The target is a cohesin domain-containing protein from Chloroflexota.

Target sequence: MSQTDSQGSITVEITPVDLAAASATIAFEVSLNTHSVDLSMDLAAAATLTTDTGRSVAALTWDAPKGGHHVSGKLIFPALVDGTPLLEGASQLTLMLTGIDAPERRFAWDLPF

Starting minibinder sequence: QSLMELIKETFEAVFEYLVEKGRERGKSEDEVRAEYAEHFEAYYELIMEAIKNGDDRKAIRILIAFPQSLLGQ

The predicted pose of the binder on its target:
């Protein structure tokens, strides 16, 4: 279920953690690995979660250690948008990172998991 | 106005709105409270964690997202 993107100097691996419909939030484990870049960025500022049903949310938090060449943490998003579950009726989920040593990185999953 | 007062006022305003919408659908205030309790707790915990860590900008970001997650119907 994990997805991997290697662009620029950073390899990003993203794995959904718990997508239970009753949760207020949706979490992903994210691992960043590099040989040359200090990994102190706030991924929450760069991350958007979008569905094929047209719903979209920005991340709430990036809960990770600061710095180093190998960082793992949790990226947390709202599970609801305008009172509707983000994932309701959706067949595909896309997580996009912008400006993380590449203009854009896309990670996609078919739903349900 | 302190950050804590803003948080309280925002949570109260969102709850009052949801109660009004729930009444339109025949729900009691207690039913609305039960329906949204986990959602309110989850956001409150994220906001308080940010404040505990001294990150008021993160707390405000989450506070802005809170009504956006619920308001629309």
């Amino acid at each position: 279920m994990s997805q991997t993107d290697s662009q620029g100097s950073i390899t990003v691996e993203i794995t959904p953690v718990d997508l239970a419909a009753a949760s207020a939030t949706i979490a992903f484990e994210v691992s960043l690995n590099t040989h040359s870049v200090d990994l102190s960025m706030d991924l929450a500022a760069a991350a958007t979660l979008t569905t094929d049903t047209g719903r979209s949310v920005a991340a709430l938090t990036w809960d990770a250690p600061k710095g180093g060449h190998h960082v793992s943490g949790k990226l947390i998003f709202p599970a609801l948008v305008d009172g509707t579950p983000l994932l309701e009726g959706a067949s595909q989920l896309t997580l996009m990172l912008t400006g993380i040593d590449a203009p854009e990185r896309r990670f996609a999953w078919d739903l349900p998991f | 106005q302190s950050l804590m007062e803003l948080i309280k006022e925002t949570f109260e305003a969102v709850f009052e709105y949801l109660v009004e919408k729930g009444r339109e659908r025949g729900k009691s205030e207690d039913e609305v409270r039960a329906e949204y309790a986990e959602h309110f707790e989850a956001y409150y915990e994220l906001i308080m964690e940010a404040i505990k860590n001294g990150d008021d900008r993160k707390a405000i970001r989450i506070l802005i997202a809170f009504p956006q997650s619920l308001l629309g119907q």

Nothing here was measured in a lab: the structures are computed, and the effect of each mutation was judged from the predicted complex.

## Variant 1: L46V

The mutation L46V, in the binder's second helix, was expected to reduce affinity sharply relative to the starting design, which served as the first template. L46 only grazed the target's strand residues T25, L60 and T61, yet with valine there the binder could not be placed with confidence. Valine is shorter and less comfortable in a helix, so it may have undermined the packing that presented this face to the target.

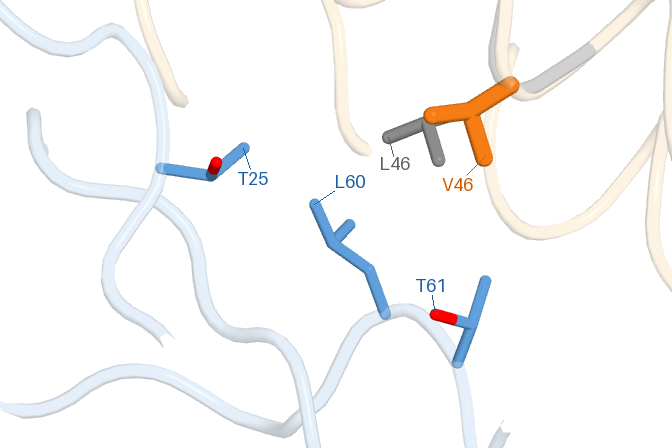
L46V laid onto the template's pose near T25, L60 and T61, with the old side chain in gray, the new one in orange and target residues in blue. The close-ups each come from a single predicted structure, whose polar contacts are dashed; some don't hold up in repeat predictions, and the text doesn't count them.

## Variant 2: I62A

I62A, in the third helix, scored below the template. Isoleucine had packed against the target's T61, whereas alanine merely brushed L60. The binder's K58 gained a hydrogen bond to the backbone of the target's W62, but this apparently did not make up for the lost nonpolar surface.

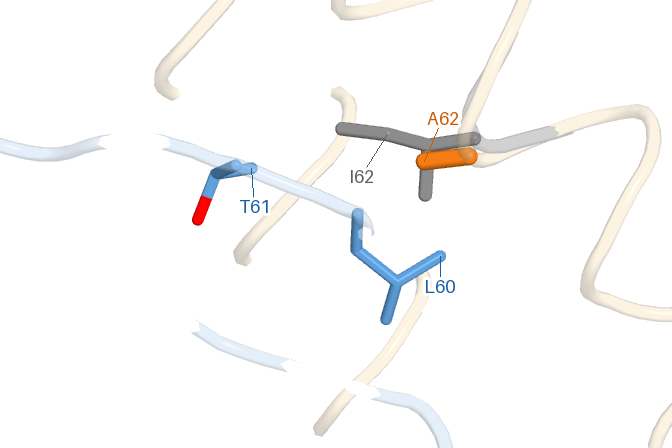
I62A beside the target's L60 and T61.

## Variant 3: L46P

With L46P, the design ranked far lower. Leucine's light contacts with the target's T25, L60 and T61 gave way to a complex with no reliable arrangement. Proline lacks the backbone NH that a helix needs for its hydrogen bonding, so it probably distorted the second helix as well as removing leucine's reach.

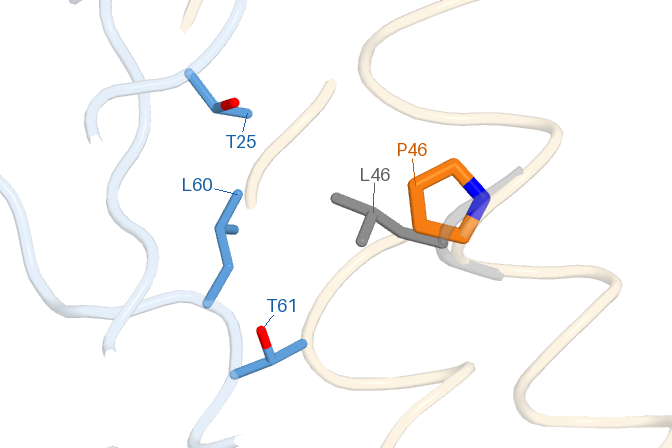
L46P laid onto the template's pose, with the target's T25, L60 and T61.

## Variant 4: S69A

S69A, near the end of the third helix, was predicted to be strongly beneficial and became the new template. Like serine, alanine packed against the target's L80 and formed backbone-to-backbone hydrogen bonds with D82 and G83 in the same loop. The new contact came next door, where the binder's L70 now also rested on L80. Alanine favors helices and has no hydroxyl to bury against a leucine, which may have let this end of the helix settle closer.

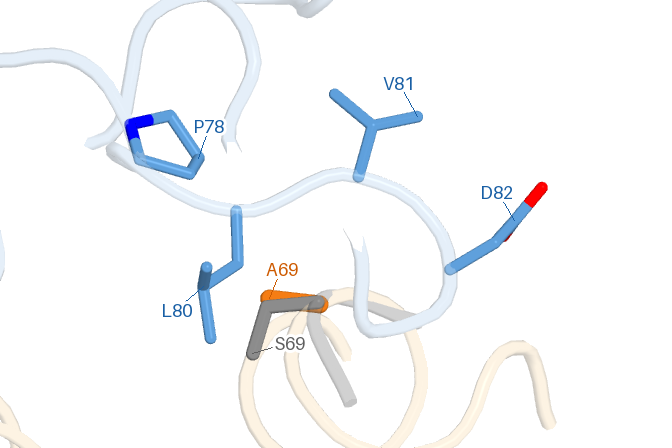
S69A with the target's P78, L80, V81 and D82.

## Variant 5: L71V

L71V was predicted to be neutral, and the template kept its leucine. Position 71 lay in the binder's tail, just past the third helix, where leucine and valine alike made only glancing contact with the target's D82 and G83. A smaller hydrophobic side chain seemed to serve equally well.

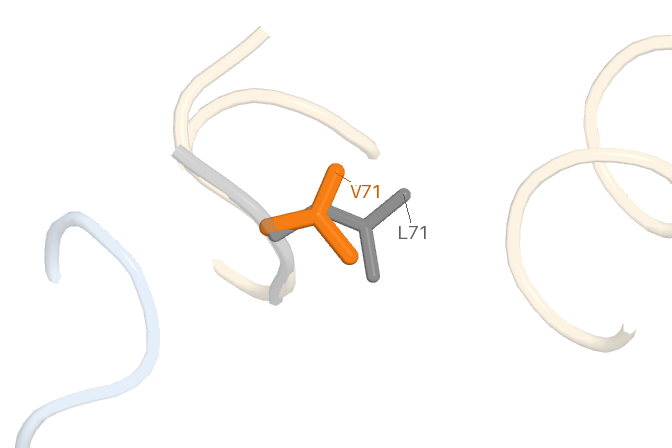
L71V, with no target residue near enough to be drawn.

## Variant 6: Y43L

The Y43L variant scored far below the template. From the second helix, Y43 had packed against the target's L60, and its replacement left the binding mode uncertain. Leucine is hydrophobic too, but lacks tyrosine's length, flat ring and hydroxyl, suggesting that nonpolar character alone was not enough to cover this part of the target.

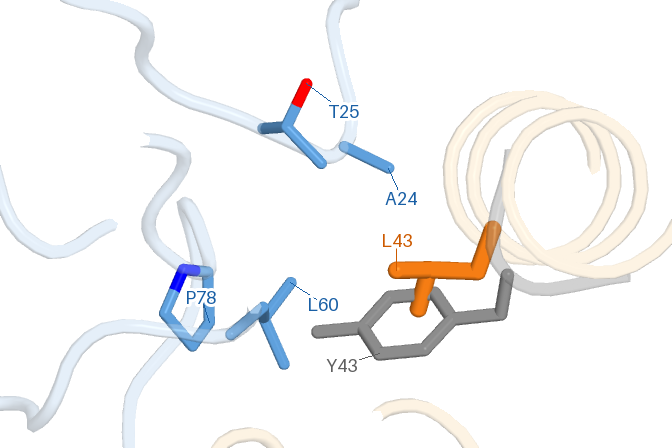
Y43L with the target's A24, T25, L60 and P78.

## Variant 7: A42N

Making A42N in the binder's second helix was expected to reduce affinity substantially. Alanine had only skimmed the target's loop residue A24, while asparagine packed against it, so the added contact did not explain the result. One possibility is that a polar amide was a poor partner for A24's methyl group, giving up water without finding a hydrogen bond in return.

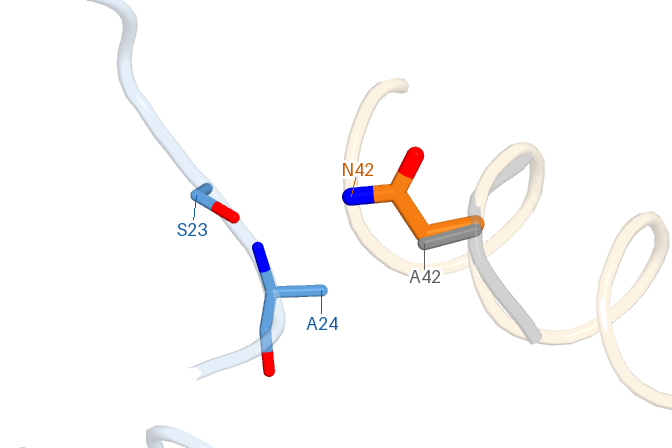
A42N next to the target's S23 and A24.

## Variant 8: L46Q

L46Q was predicted to be highly deleterious. In the current template, L46 lay at the edge of contact with the target's L60, T61 and I76; with glutamine, no dependable pose emerged. Glutamine is long enough and suits a helix, so the likelier problem was its polar tip in largely hydrophobic surroundings.

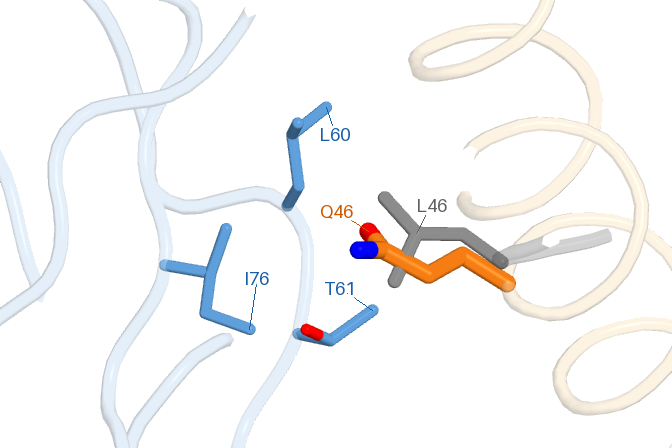
L46Q with the target's L60, T61 and I76.

## Variant 9: G72V

G72V, in the binder's tail, ranked about level with the template and was not kept. Glycine had lightly touched the target's D82 and G83, and valine just reached D82. The added side chain evidently found no surface to pack against.

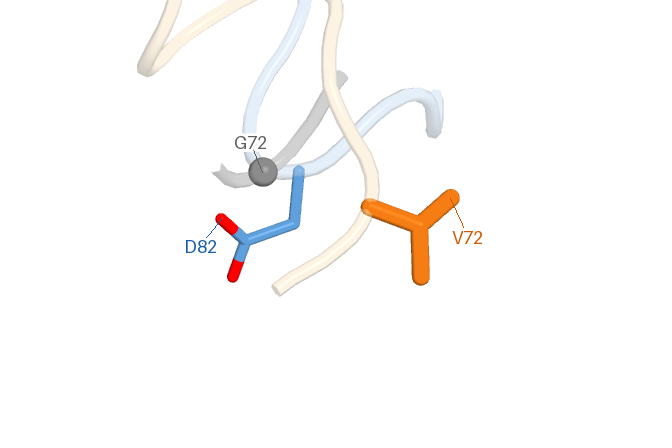
G72V near the target's D82.

## Variant 10: H39K

H39K, in the second helix, ranked far lower than the template. Histidine had packed against the target's A24 and L80. Lysine kept these contacts and extended to S23, while the binder's L46 now packed against I76 and its K58 against T61. These gains did not account for the outcome. Perhaps a compact ring suited the space between nonpolar A24 and L80 better than a flexible chain carrying a positive charge.

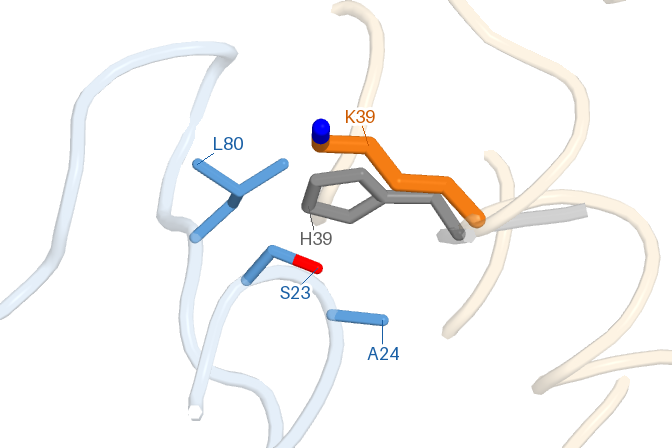
H39K with the target's S23, A24 and L80.

## Variant 11: G72P

G72P was expected to enhance affinity, and it joined S69A in the template. Contacts offered little explanation: glycine had grazed the target's D82 and G83, and proline grazed only D82. Since valine had made no difference here, the benefit may have come from proline's restricted backbone, which could steady the tail beside the target loop.

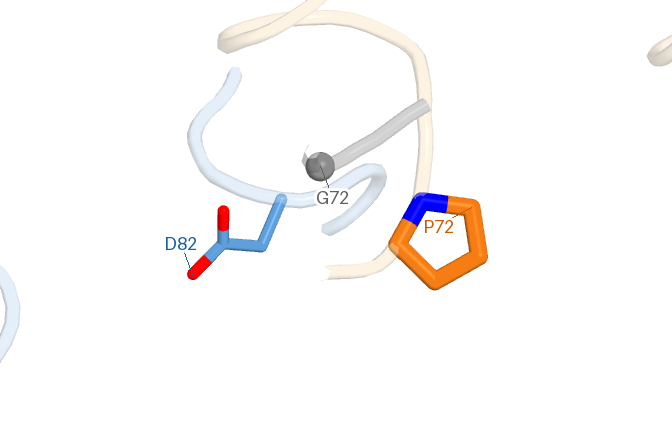
G72P near the target's D82.

## Variant 12: L71D

The mutation L71D scored well below the template, a large drop. Aspartate made the same faint contacts with the target's D82 and G83 as leucine, but the binder's L70 no longer packed against L80. Given that valine had been tolerated, a hydrophobic residue at 71 may have helped hold L70 in place. Repulsion between the new aspartate and D82 could have added to the cost.

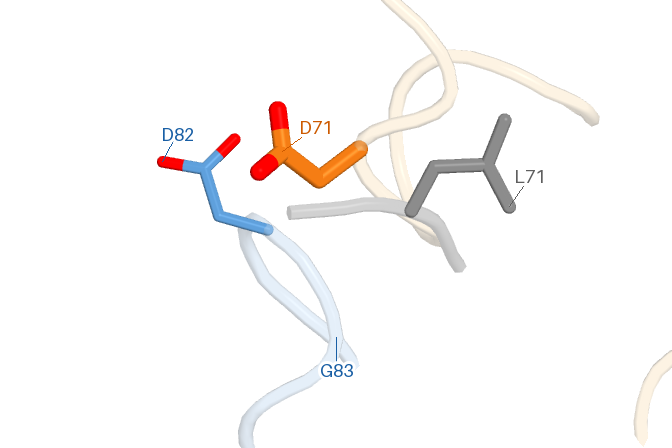
L71D with the target's D82 and G83.

## Variant 13: A69Q

A69Q was predicted to be severely deleterious. Alanine had packed against the target's L80 and made backbone hydrogen bonds with D82 and G83. Glutamine packed against P78 instead and kept the bond to G83 but not to D82. The binder's L70 also lost its hold on L80, although K58 gained contact with T61. The longer, polar side chain probably kept the helix from sitting snugly against the loop.

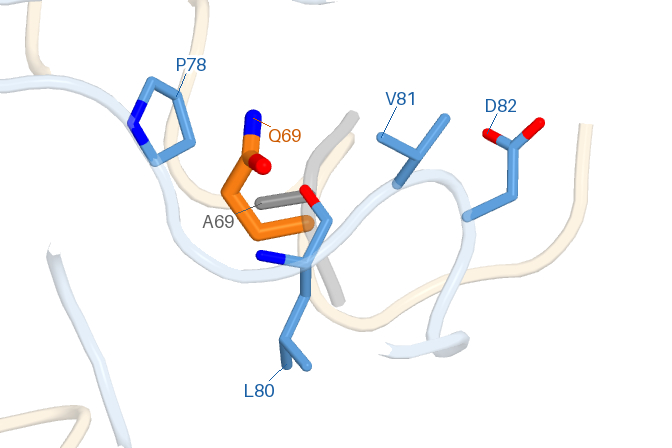
A69Q with the target's P78, L80, V81 and D82.

## Variant 14: Y43S

Y43S was expected to reduce affinity greatly. Where tyrosine had rested on the target's L60, serine left the binder without a trustworthy placement. Serine keeps a hydroxyl but has almost none of tyrosine's bulk. Together with the leucine result, this pointed to the large aromatic ring as the likely requirement.

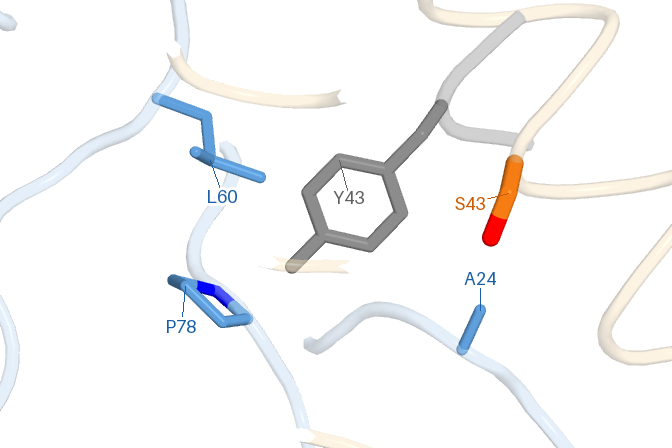
Y43S with the target's A24, L60 and P78.

## Variant 15: L71H

With L71H, the design again ranked far lower than the template. Histidine, like leucine, only skirted the target's D82 and G83, and the binder's L70 lost its packing against L80, as it had with aspartate. Histidine is not negatively charged, so repulsion from D82 could not be the shared cause. Loss of a nonpolar, aliphatic side chain fitted all the results at 71 better.

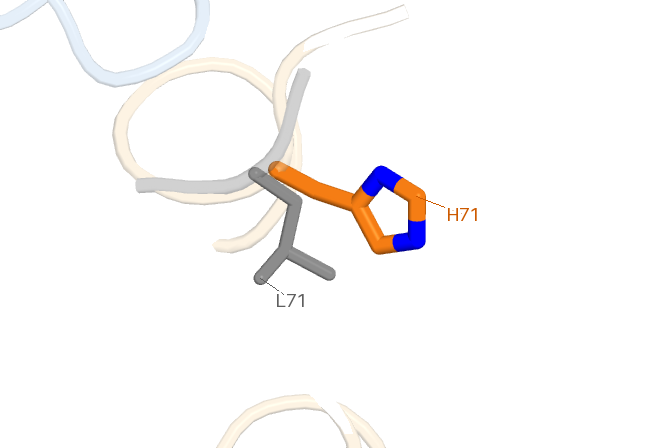
L71H, with no target residue close enough to be shown.

## Variant 16: A42T

A42T scored above the template and was carried forward alongside S69A and G72P. The binder's alanine had made marginal contact with the target's A24 and T25, whereas threonine packed against A24. Asparagine had also reached A24 and fared much worse, so the kind of contact seemed to matter. Threonine is compact and can offer a methyl group, plausibly a better match for alanine than an amide.

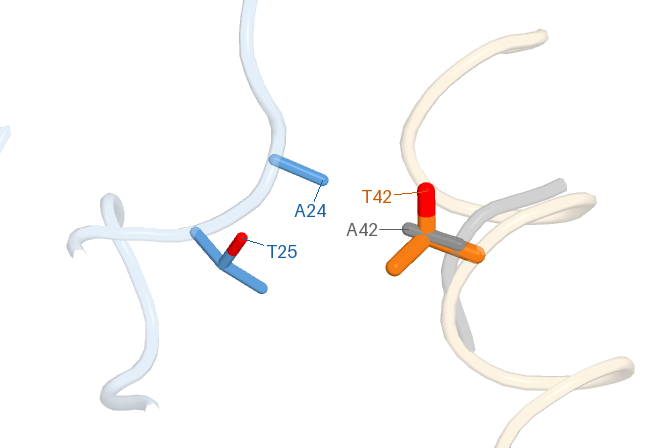
A42T beside the target's A24 and T25.

## Variant 17: Q68R

Q68R, in the third helix, was predicted to be neutral, so glutamine stayed. Both residues formed a backbone-to-backbone hydrogen bond with the target's D82, an interaction that does not involve the side chain. Despite its positive charge, arginine made no salt bridge with that aspartate.

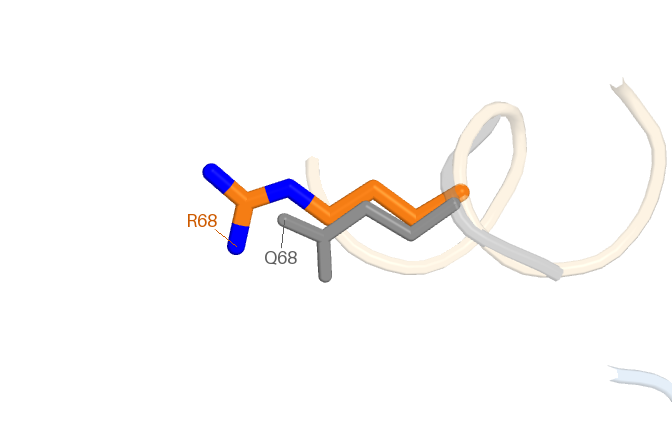
Q68R, with no target residue within drawing distance.

## Variant 18: L46M

L46M scored about the same as the template and was not adopted. Leucine had lightly touched the target's L60 and T61, and methionine packed against L60 without any predicted gain. Unlike valine, proline and glutamine, methionine is at once long, hydrophobic and at home in a helix, which likely let it stand in for leucine.

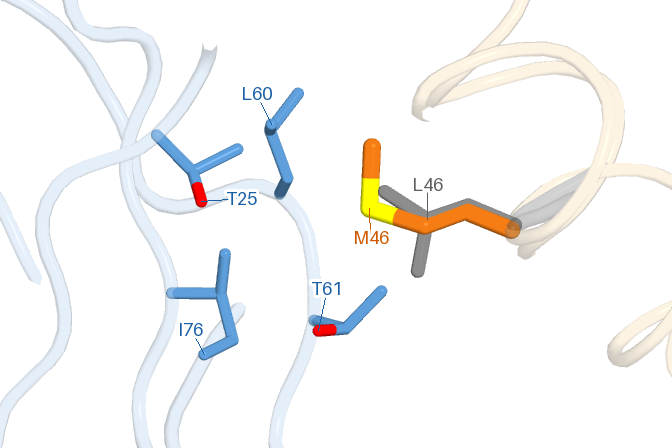
L46M with the target's T25, L60, T61 and I76.

## The final design

The best design overall was A42T/S69A/G72P. It ranked far higher than the starting design, and its interface was predicted with confidence.

Final sequence: QSLMELIKETFEAVFEYLVEKGRERGKSEDEVRAEYAEHFETYYELIMEAIKNGDDRKAIRILIAFPQALLPQ

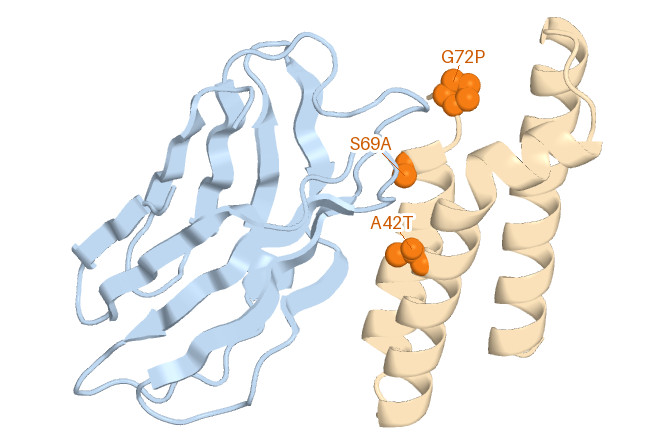
The final complex, with the target in pale blue, the binder in pale orange and the side chains changed by A42T/S69A/G72P as orange spheres.

## What the target wants from a binder

The predictions favored a binder whose second and third helices covered the target's strand residues L60 and T61 and the loops around A24 and L80. At the strands, they favored the binder's aromatic Y43 against L60 and the bulky, hydrophobic I62 against T61. Position 46 called for leucine or methionine, even though leucine made little direct contact. The binder's R61 formed a salt bridge with the target's D42 and a hydrogen bond to the backbone of L60, while its E38 packed against S23, but neither position was varied.

At the loops, the predictions favored histidine at binder position 39, between the target's A24 and L80, and threonine at 42, against A24. The largest gain came from a small, nonpolar alanine at 69, with which both A69 and L70 packed against L80. The backbone at 68 and 69 supplied hydrogen bonds to the target's D82 and G83, and either glutamine or arginine served at 68. The tail did best with leucine or valine at 71 and proline at 72.

The changes predicted to be worth avoiding were smaller side chains at 43 and 62, valine, proline or glutamine at 46, lysine at 39, asparagine at 42, a long polar residue at 69, and aspartate or histidine at 71. Extra contacts alone were a poor guide: the predictions appeared to reward side chains whose size and polarity matched the surface they met.